A binder for this site on the Smr domain-containing protein faces a mixed chemical problem. The surface combines aromatic side chains, a strand with backbone hydrogen bonds to offer, and charged residues of both signs.

Target sequence: MASKPRFIMCTCTGECPGFKNVNFWKLLNFVRNELDVEYAVIHPQLCVDDGERFLEDLLRPEVKLVIGACDPRMQKKMLRDAFEKKGIAFEDAVVALDLRNMTTEEAMAKVKEAMDGTRNE

Starting minibinder, 71 residues: NELEEVADELQKKIDSKDEKALKKLKKKGMKILYRKAKKGEDVDDKILVRVLKLLRKASGGHSFGIILKPN

Co-folded model of the target and the binder:
């Protein structure tokens, strides 16, 4: 049986207006308690040195990450180096979700859809 | 508010560069967040983001992250 996916919520410093209608704490608790995940993470900014070091410490080759943040293309661009250092292709390890410009309930549904999709792979 | 008090103290010790106090306050802030998650207590998003940013700064460039397991 494959390992349970892990959810990571990046708040993007809290300065992004796209998250104004998302309650991060409620989303985080929904995912960790209602969805079949190993755990959920909240982090203020993954795309800087300490965020990258956090990812390097967390990464394992056979564990899928669902990352809720900004534009998936930007996530890939900004985070790929941390994954490459561990010998992991970003595309293989991450389901990147753009959770901007949605409500808490919409974000919950999007994460659930992504979690259901990882089971079908 | 318990988290706001920790945030205020963290800000003061970051400004004064008191590394020993920062390590202590970081542990306190993380314990409060973990307790609130375990007990199902609400955390206001603005307070949450402020605390996360200050805890990150208090980590001094070391790896930082809040990991919550299912209840």
């Amino acid at each position: 049986m494959a390992s349970k996916p892990r959810f990571i919520m990046c708040t993007c410093t809290g300065e992004c207006p796209g998250f104004k209608n998302v309650n991060f704490w409620k989303l985080l608790n929904f995912v960790r308690n209602e969805l079949d995940v190993e755990y959920a993470v909240i982090h203020p900014q993954l795309c800087v040195d300490d965020g990258e070091r956090f990812l390097e410490d967390l990464l394992r080759p056979e564990v899928k990450l669902v990352i809720g943040a900004c534009d998936p293309r930007m996530q890939k661009k900004m985070l790929r180096d941390a994954f490459e250092k561990k010998g992991i292709a970003f595309e293989d390890a991450v389901v990147a979700l753009d959770l901007r410009n949605m409500t808490t309930e919409e974000a919950m549904a999007k994460v659930k859809e992504a979690m259901d999709g990882t089971r079908n792979e | 508010n318990e988290l706001e008090e920790v945030a205020d103290e963290l800000q003061k010790k970051i400004d004064s560069k008191d590394e020993k106090a920062l390590k202590k306050l970081k542990k306190k802030g993380m314990k409060i967040l973990y307790r609130k998650a375990k007990k199902g207590e609400d955390v206001d998003d603005k307070i949450l983001v402020r605390v996360l940013k200050l805890l990150r700064k208090a980590s001094g460039g070391h790896s930082f992250g809040i990991i919550l397991k299912p209840n």

All structures and effects here were computed, not measured, with each effect reflecting how a structure prediction rated the interface. Each variant was built on the best design so far, called the template. Mutations are always in the binder, and residues with three-letter names belong to the target unless marked otherwise.

## Variant 1: Helices and loop

Four mutations came together: alanine 37 to methionine, leucine 52 to phenylalanine, lysine 53 to leucine and phenylalanine 64 to arginine. The original residues touched, respectively, Trp25 and Arg32, Ile42 and Pro44, Thr13 and Glu15, and His43 and Pro44.

Predicted affinity decreased sharply. No reliable binding pose emerged, leaving the cause unclear.

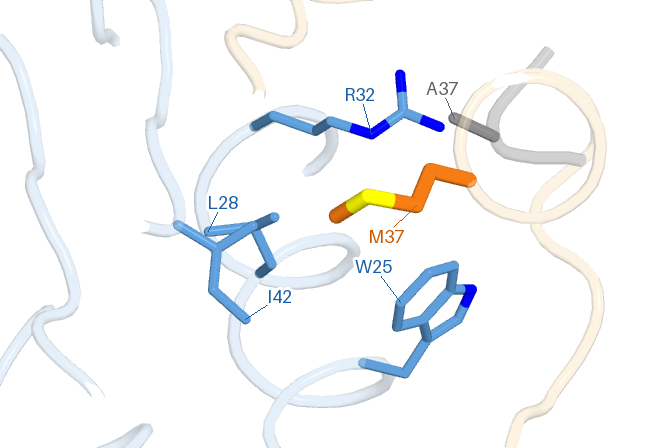
Alanine 37 to methionine, with the old side chain gray, the new one orange, and target Trp25, Leu28, Arg32 and Ile42 blue. Here and below, any dashes link polar atoms that lie close in one sampled model; the description keeps to bonds found in a majority of the models.

## Variant 2: Around the aromatics

This variant changed aspartate 45 to glutamine, histidine 62 to lysine, glycine 65 to alanine and leucine 68 to methionine. The aspartate hydrogen-bonded to Phe24's backbone, the leucine lay against Trp25, Leu28 and Arg32, and the others only grazed the target.

It outperformed the start in silico and became the template. Glutamine bonded to the backbones of both Val22 and Phe24, alanine reached Phe54, and methionine covered Trp25 and Leu28. Any of these may have helped, while lysine remained peripheral.

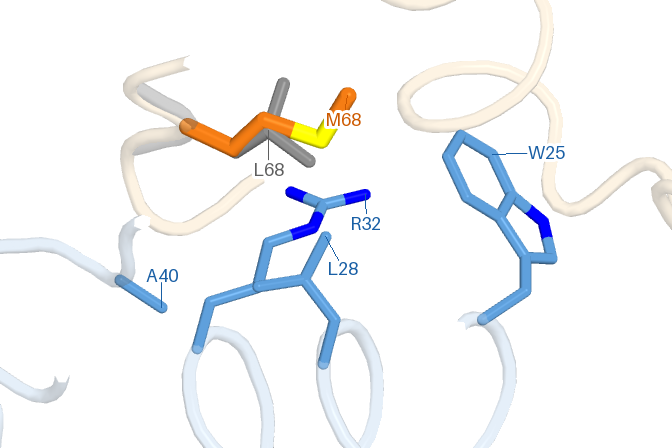
Leucine 68 to methionine beside target Trp25, Leu28, Arg32 and Ala40.

## Variant 3: Along the third helix

Leucine 48 to methionine altered a contact with Phe24 and Trp25, while lysine 53 to leucine replaced Glu15's salt-bridge partner.

The pair was predicted to be neutral and was not kept. Methionine still met Trp25 and leucine found Thr13, suggesting that the salt bridge was dispensable.

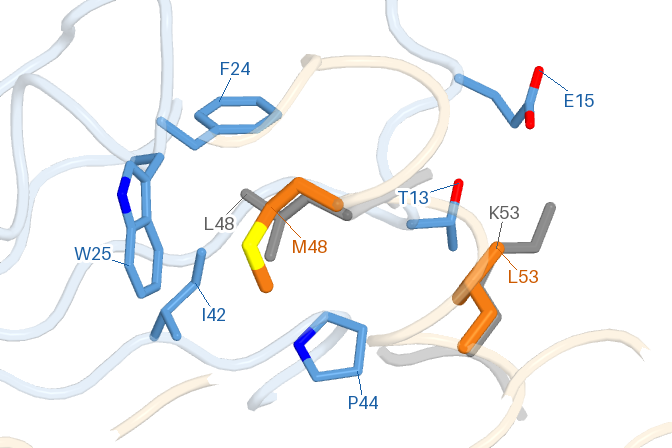
Lysine 53 to leucine and leucine 48 to methionine, near target Thr13, Glu15, Phe24 and Trp25.

## Variant 4: A bulkier loop

Glutamine 45 to valine, at the Val22 and Phe24 backbone, accompanied serine 63 to tryptophan, phenylalanine 64 to tryptophan and alanine 65 to leucine. That loop had contacted His43, Pro44, Asp50, Arg53 and Phe54.

The predicted effect was negative. Valine could not make glutamine's hydrogen bonds, and position 64 lost steady contact. Either loss could have outweighed position 63's new bond to Asp57.

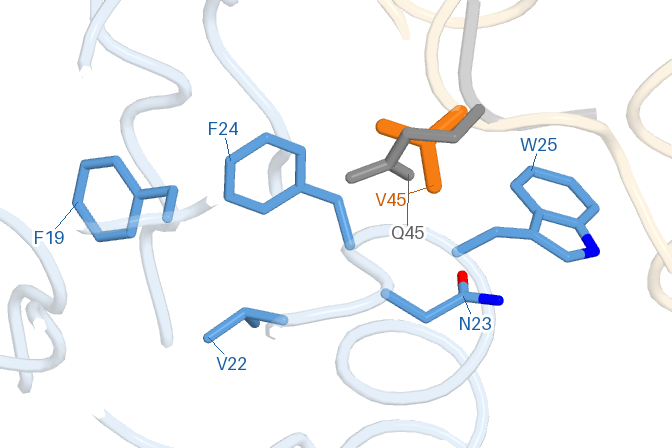
Glutamine 45 to valine beside target Val22, Asn23 and Phe24.

## Variant 5: An isomer and a ring

Next came leucine 52 to isoleucine and glycine 61 to histidine. The leucine rested on Ile42 and Pro44, and the glycine's backbone bonded to Arg53.

Predicted affinity increased, and both mutations entered the template. Isoleucine kept Pro44, histidine kept the backbone bond, and binder Arg56 gained a hydrogen bond to target Gln45. The benefit may therefore have been indirect.

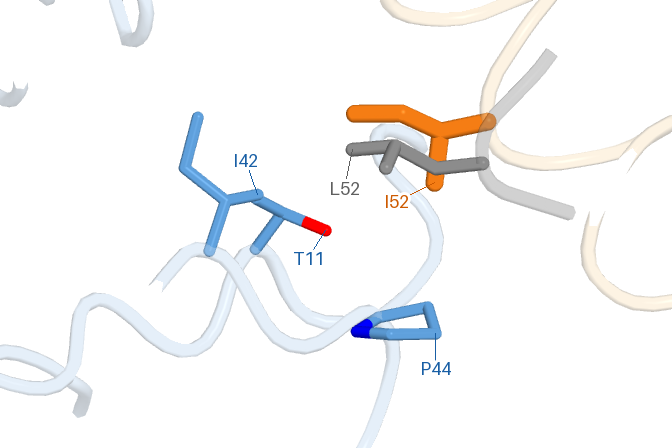
Leucine 52 to isoleucine with target Thr11, Ile42 and Pro44.

## Variant 6: Second helix and terminus

Alanine 37 to tyrosine was paired with asparagine 71 to methionine. The alanine sat against Trp25, and the asparagine hydrogen-bonded to Arg32 and Asn33.

This variant underperformed badly in silico. Tyrosine added contacts with Asn29 and Asn33, but position 71 lost its Arg32 bond. That loss, or crowding by the ring, may explain the result.

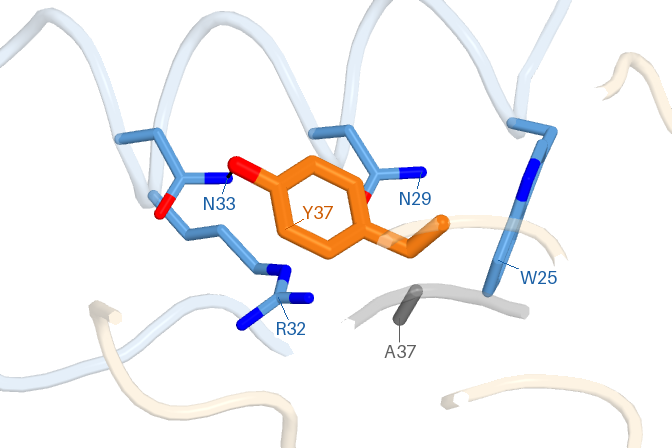
Alanine 37 to tyrosine among target Trp25, Asn29, Arg32 and Asn33.

## Variant 7: Charges flanking the strand

Phenylalanine 64 to glutamate replaced a contact with His43 and Pro44, and proline 70 to arginine replaced one with Arg32.

The combination was predicted to be strongly deleterious. Glutamate found no stable partner, while arginine paired with Asp36 but approached the positive Lys4. The charges apparently made poor substitutes for nonpolar packing.

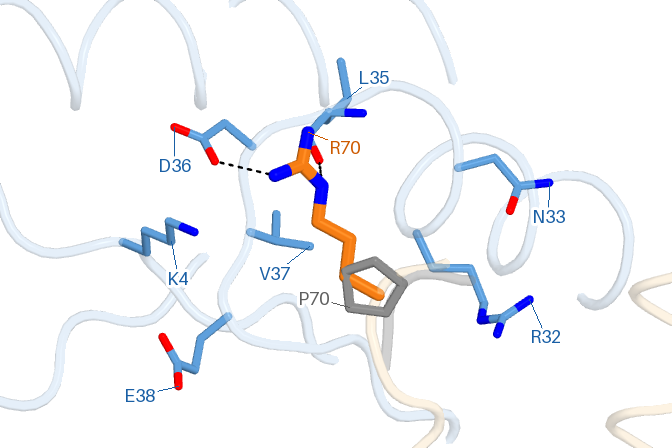
Proline 70 to arginine near target Lys4, Arg32 and Asp36.

## Variant 8: Two alanines

Two side chains were shortened, glutamine 45 to alanine and leucine 48 to alanine. The first had bonded to Val22 and Phe24, and the second had leaned on Trp25.

Predicted affinity fell steeply. Position 45 retained only packing against Phe24, and position 48 scarcely reached Trp25, suggesting that methyl groups were too short for this patch.

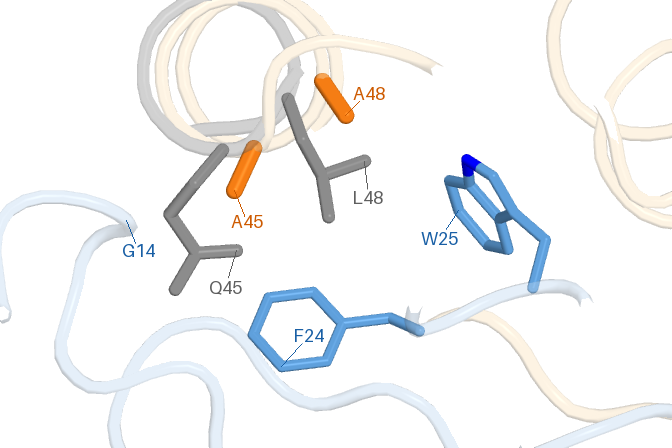
Glutamine 45 to alanine and leucine 48 to alanine near target Gly14, Phe24 and Trp25, with the old binder overlaid on the new pose.

## Variant 9: From helix to strand

The mutations were valine 49 to tyrosine, lysine 53 to serine, histidine 61 to tyrosine and isoleucine 66 to lysine. Valine had touched Gly14 and Phe24, lysine had paired with Glu15, and the last two had made backbone bonds to Arg53 and Ile42, respectively.

The predicted effect was strongly negative. Position 49 shifted to Thr13 and Pro44, and the salt bridge and both backbone bonds vanished. Weakened strand pairing was one plausible cause.

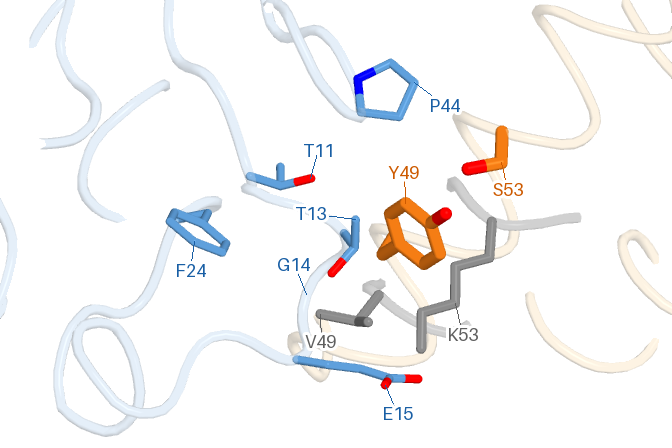
Valine 49 to tyrosine and lysine 53 to serine, with target Thr13, Glu15, Phe24 and Pro44.

## Variant 10: Rearranged charges

Arginine 56 to glutamate and serine 63 to arginine changed two partners of Asp50. With them came leucine 33 to phenylalanine, at Trp25, and asparagine 71 to methionine, at Arg32 and Asn33.

A large decrease in predicted affinity followed. Glutamate sat near the negative Asp50, and the new arginine, although paired with Asp57, sat near the positive Arg53. Repulsion probably contributed.

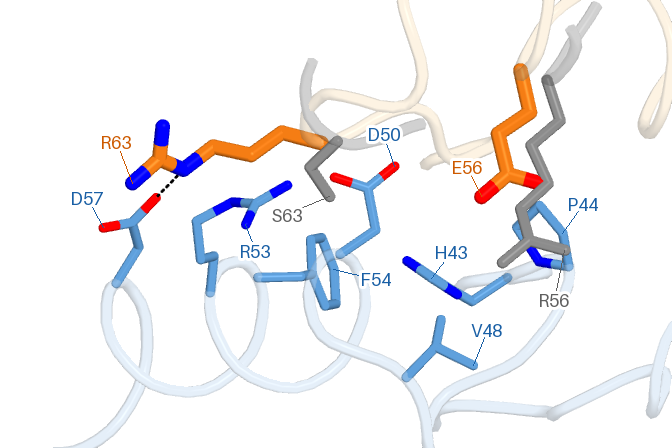
Serine 63 to arginine and arginine 56 to glutamate, facing target Asp50, Arg53 and Asp57.

## Variant 11: Modest enlargements

Alanine 37 to valine added bulk beside Trp25, and lysine 53 to arginine changed Glu15's partner.

The variant underperformed the template in silico. Both positions kept their contacts, and arginine added a bond to Thr13's backbone. Contacts at the binder's tail shifted, but nothing clearly explained the decline.

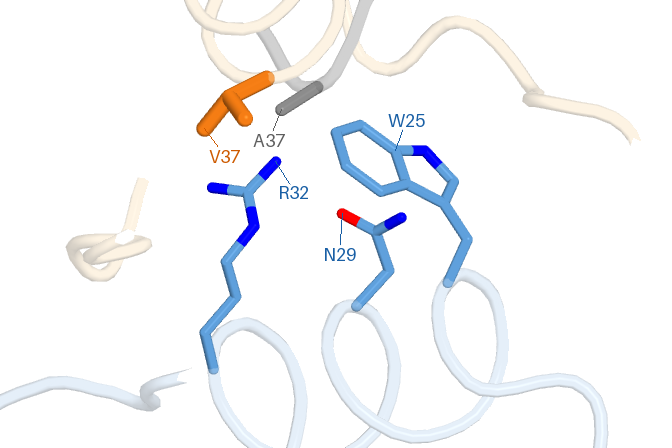
Alanine 37 to valine beside target Trp25, Asn29 and Arg32.

## Variant 12: Swapped polarity

Glutamine 45 to leucine changed the hydrogen-bond partner of Val22 and Phe24. Methionine 68 to arginine changed the residue lying across Trp25, Leu28 and Arg32.

Together they were predicted to be severely deleterious, and the binder could not be placed with confidence. Leucine's side chain cannot hydrogen-bond, and arginine would plausibly be unwelcome on a greasy patch beside Arg32.

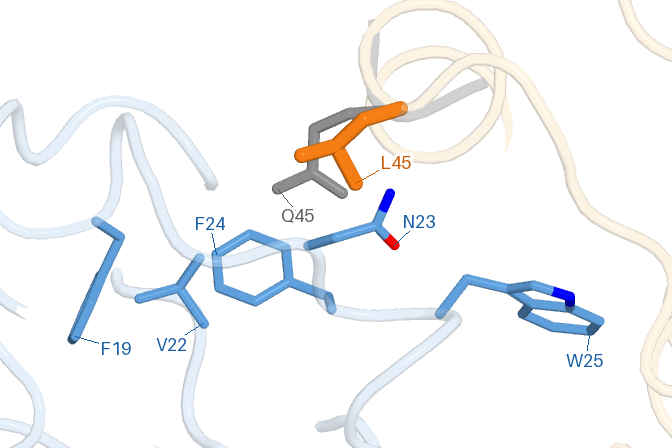
Glutamine 45 to leucine near target Val22, Asn23 and Phe24, with the variant overlaid on the template's pose.

## Variant 13: Two reversions

Alanine 65 to glycine and methionine 68 to leucine restored starting residues. The alanine had touched His43 and Phe54, and the methionine Trp25, Leu28 and Arg32.

Predicted affinity decreased. Leucine kept methionine's partners while glycine hardly reached the target, which pointed tentatively to the missing methyl group.

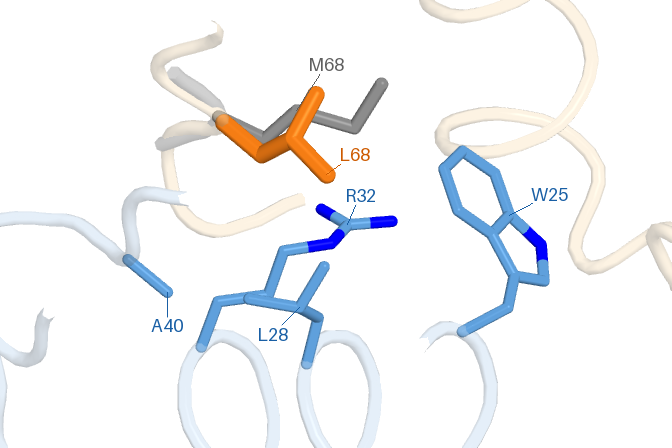
Methionine 68 to leucine with target Trp25, Leu28, Arg32 and Ala40.

## Variant 14: An acid and a hydroxyl

Lysine 62 to glutamate changed a residue that only brushed Asp50 and Arg53. Isoleucine 67 to threonine changed one resting on Tyr39, Val41 and Phe54.

Predicted affinity was essentially unchanged, so the template stayed. Glutamate remained peripheral and threonine kept Tyr39 and Val41, perhaps because it shares isoleucine's branched shape.

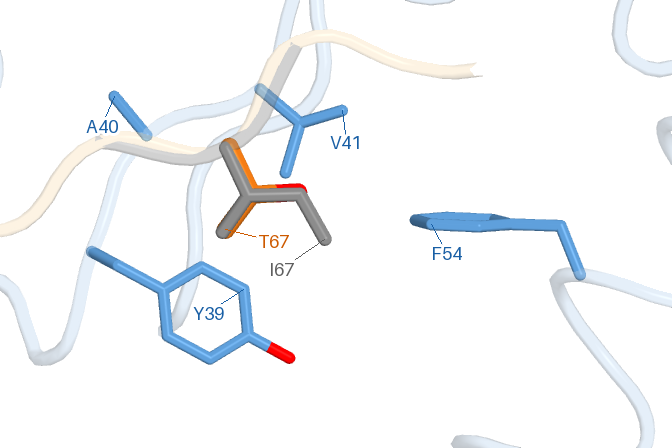
Isoleucine 67 to threonine near target Tyr39, Val41 and Phe54.

## Variant 15: Strand and tail

Methionine 68 to leucine, over Trp25 and Leu28, now accompanied asparagine 71 to lysine, at a position bonded to Arg32 and Asn33.

This pairing had a negative predicted effect. Leucine again preserved the contacts, but lysine lost both hydrogen bonds. Those bonds may have mattered, although a subtler preference for methionine was also possible.

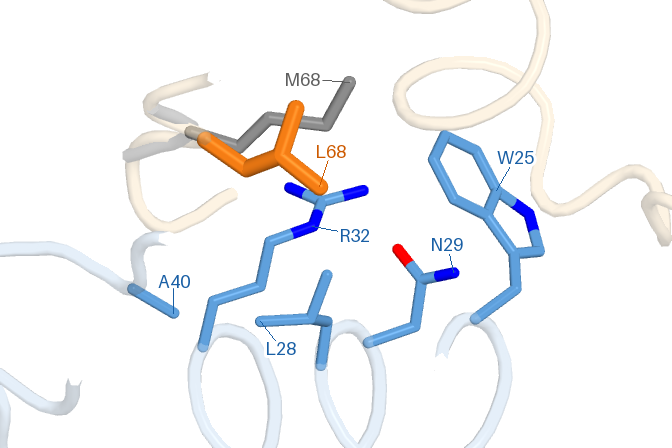
Methionine 68 to leucine among target Trp25, Leu28, Asn29 and Arg32.

## Variant 16: A greasier helix

Valine 49 to isoleucine, at Gly14 and Phe24, came with arginine 56 to phenylalanine. The arginine had touched Pro44, bonded to target Gln45 and formed a salt bridge with Asp50.

The mutations were predicted to be deleterious. Isoleucine kept valine's partners, whereas phenylalanine merely rested on Pro44 and Asp50, making the lost polar interactions the likelier cause.

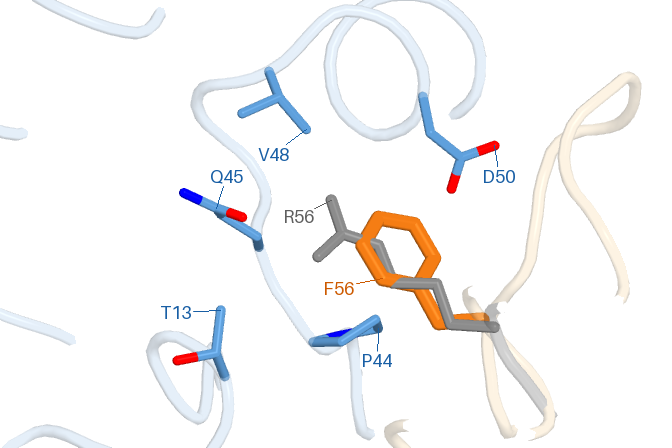
Arginine 56 to phenylalanine beside target Pro44, Gln45 and Asp50.

## Variant 17: Arginine with reversions

Glutamine 45 to arginine, at Val22 and Phe24, joined histidine 61 to glycine, alanine 65 to glycine and methionine 68 to leucine. Those three had contacts including Arg53, Phe54 and Trp25, respectively.

In silico, this variant fell far below the template. Arginine bonded to the backbones of Phe19 and Val22 but no longer Phe24, possibly compounding the lost packing at position 65.

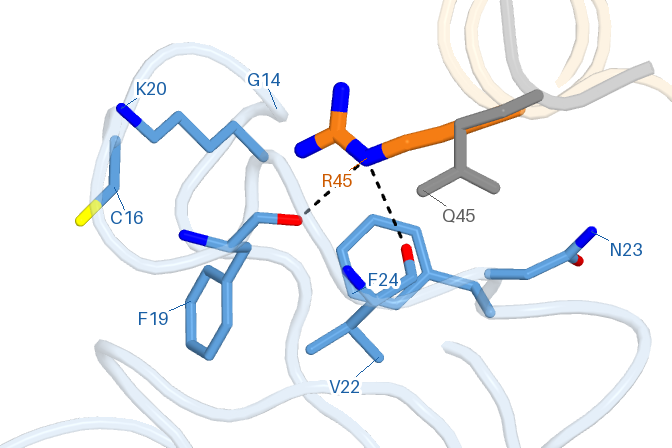
Glutamine 45 to arginine near target Phe19, Val22 and Phe24.

## Variant 18: Beside the tryptophan

Leucine 33 to phenylalanine and leucine 48 to serine changed two residues nestled against Trp25.

Predicted affinity dropped drastically, and no dependable pose was found. Serine may have left the ring uncovered, or either mutation may have disturbed the binder's helices.

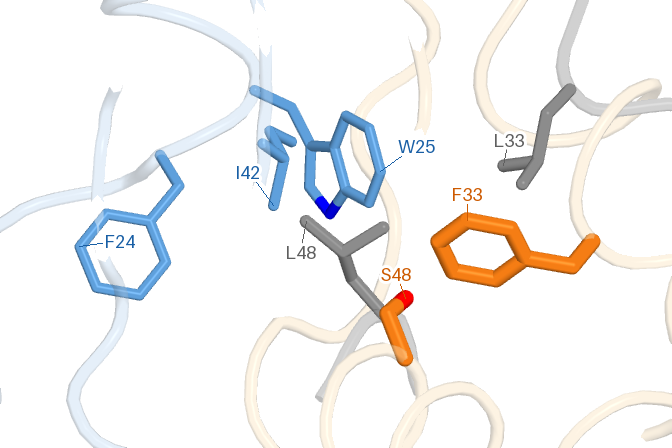
Leucine 48 to serine and leucine 33 to phenylalanine, around target Phe24, Trp25 and Ile42.

## Variant 19: Longer side chains

Valine 49 to leucine extended a residue touching Gly14 and Phe24, and serine 63 to tyrosine enlarged one touching Asp50 and Phe54.

The pair was predicted to be beneficial and was carried forward. Leucine additionally reached Thr11, while tyrosine spread across Asp50, Arg53, Phe54 and Asp57 and hydrogen-bonded to the last. Fuller coverage at either site could explain the gain.

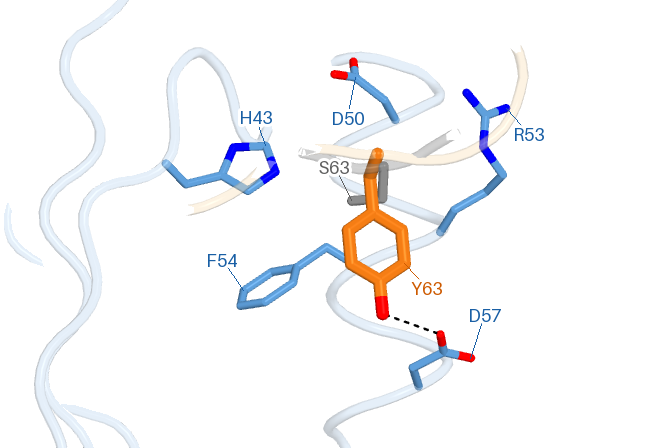
Serine 63 to tyrosine with target Asp50, Arg53, Phe54 and Asp57.

## What the target wants

Variant 19 was the best design, far outperforming the start in silico with a confidently modelled interface. It combined the mutations of variants 2, 5 and 19.

Final sequence: NELEEVADELQKKIDSKDEKALKKLKKKGMKILYRKAKKGEDVDQKILLRVIKLLRKASGHKYFAIIMKPN

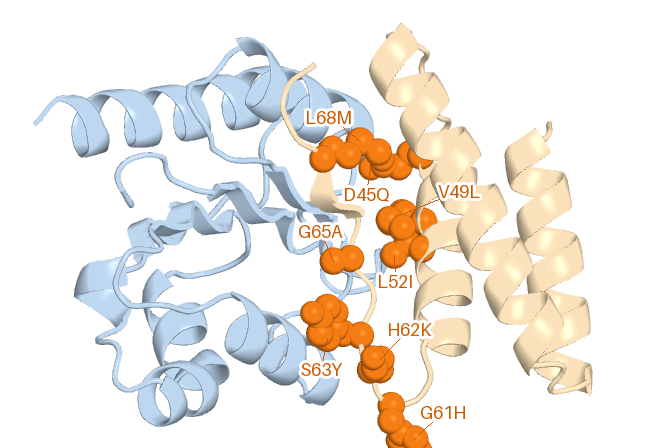
The final complex, with the target pale blue, the binder pale orange, and side chains that differ from the start as orange spheres.

No mutation was tried alone, so the preferences at each position are inferences. The predictions favored nonpolar cover for Trp25 from binder Leu33, Ala37, Val43, Leu48 and Met68. Nearby, they favored binder Leu49 against Phe24 and glutamine at position 45 to bond with the target's backbone.

They also favored a short strand, with binder positions 66 and 68 pairing with Ile42 and Ala40. Around it, binder Ile52 met Pro44, and binder Ala65 met His43 and Phe54. The target's charges were best served by arginine at position 56 for Asp50, tyrosine at 63 for Asp57 and asparagine at 71 for Arg32.

Binder positions 53, 62 and 67 appeared to allow some variation. The predictions disfavored variants that enlarged position 37, shrank 48 or 65, replaced glutamine at 45 or phenylalanine at 64, put a charge at 66 or 68, or brought like charges together.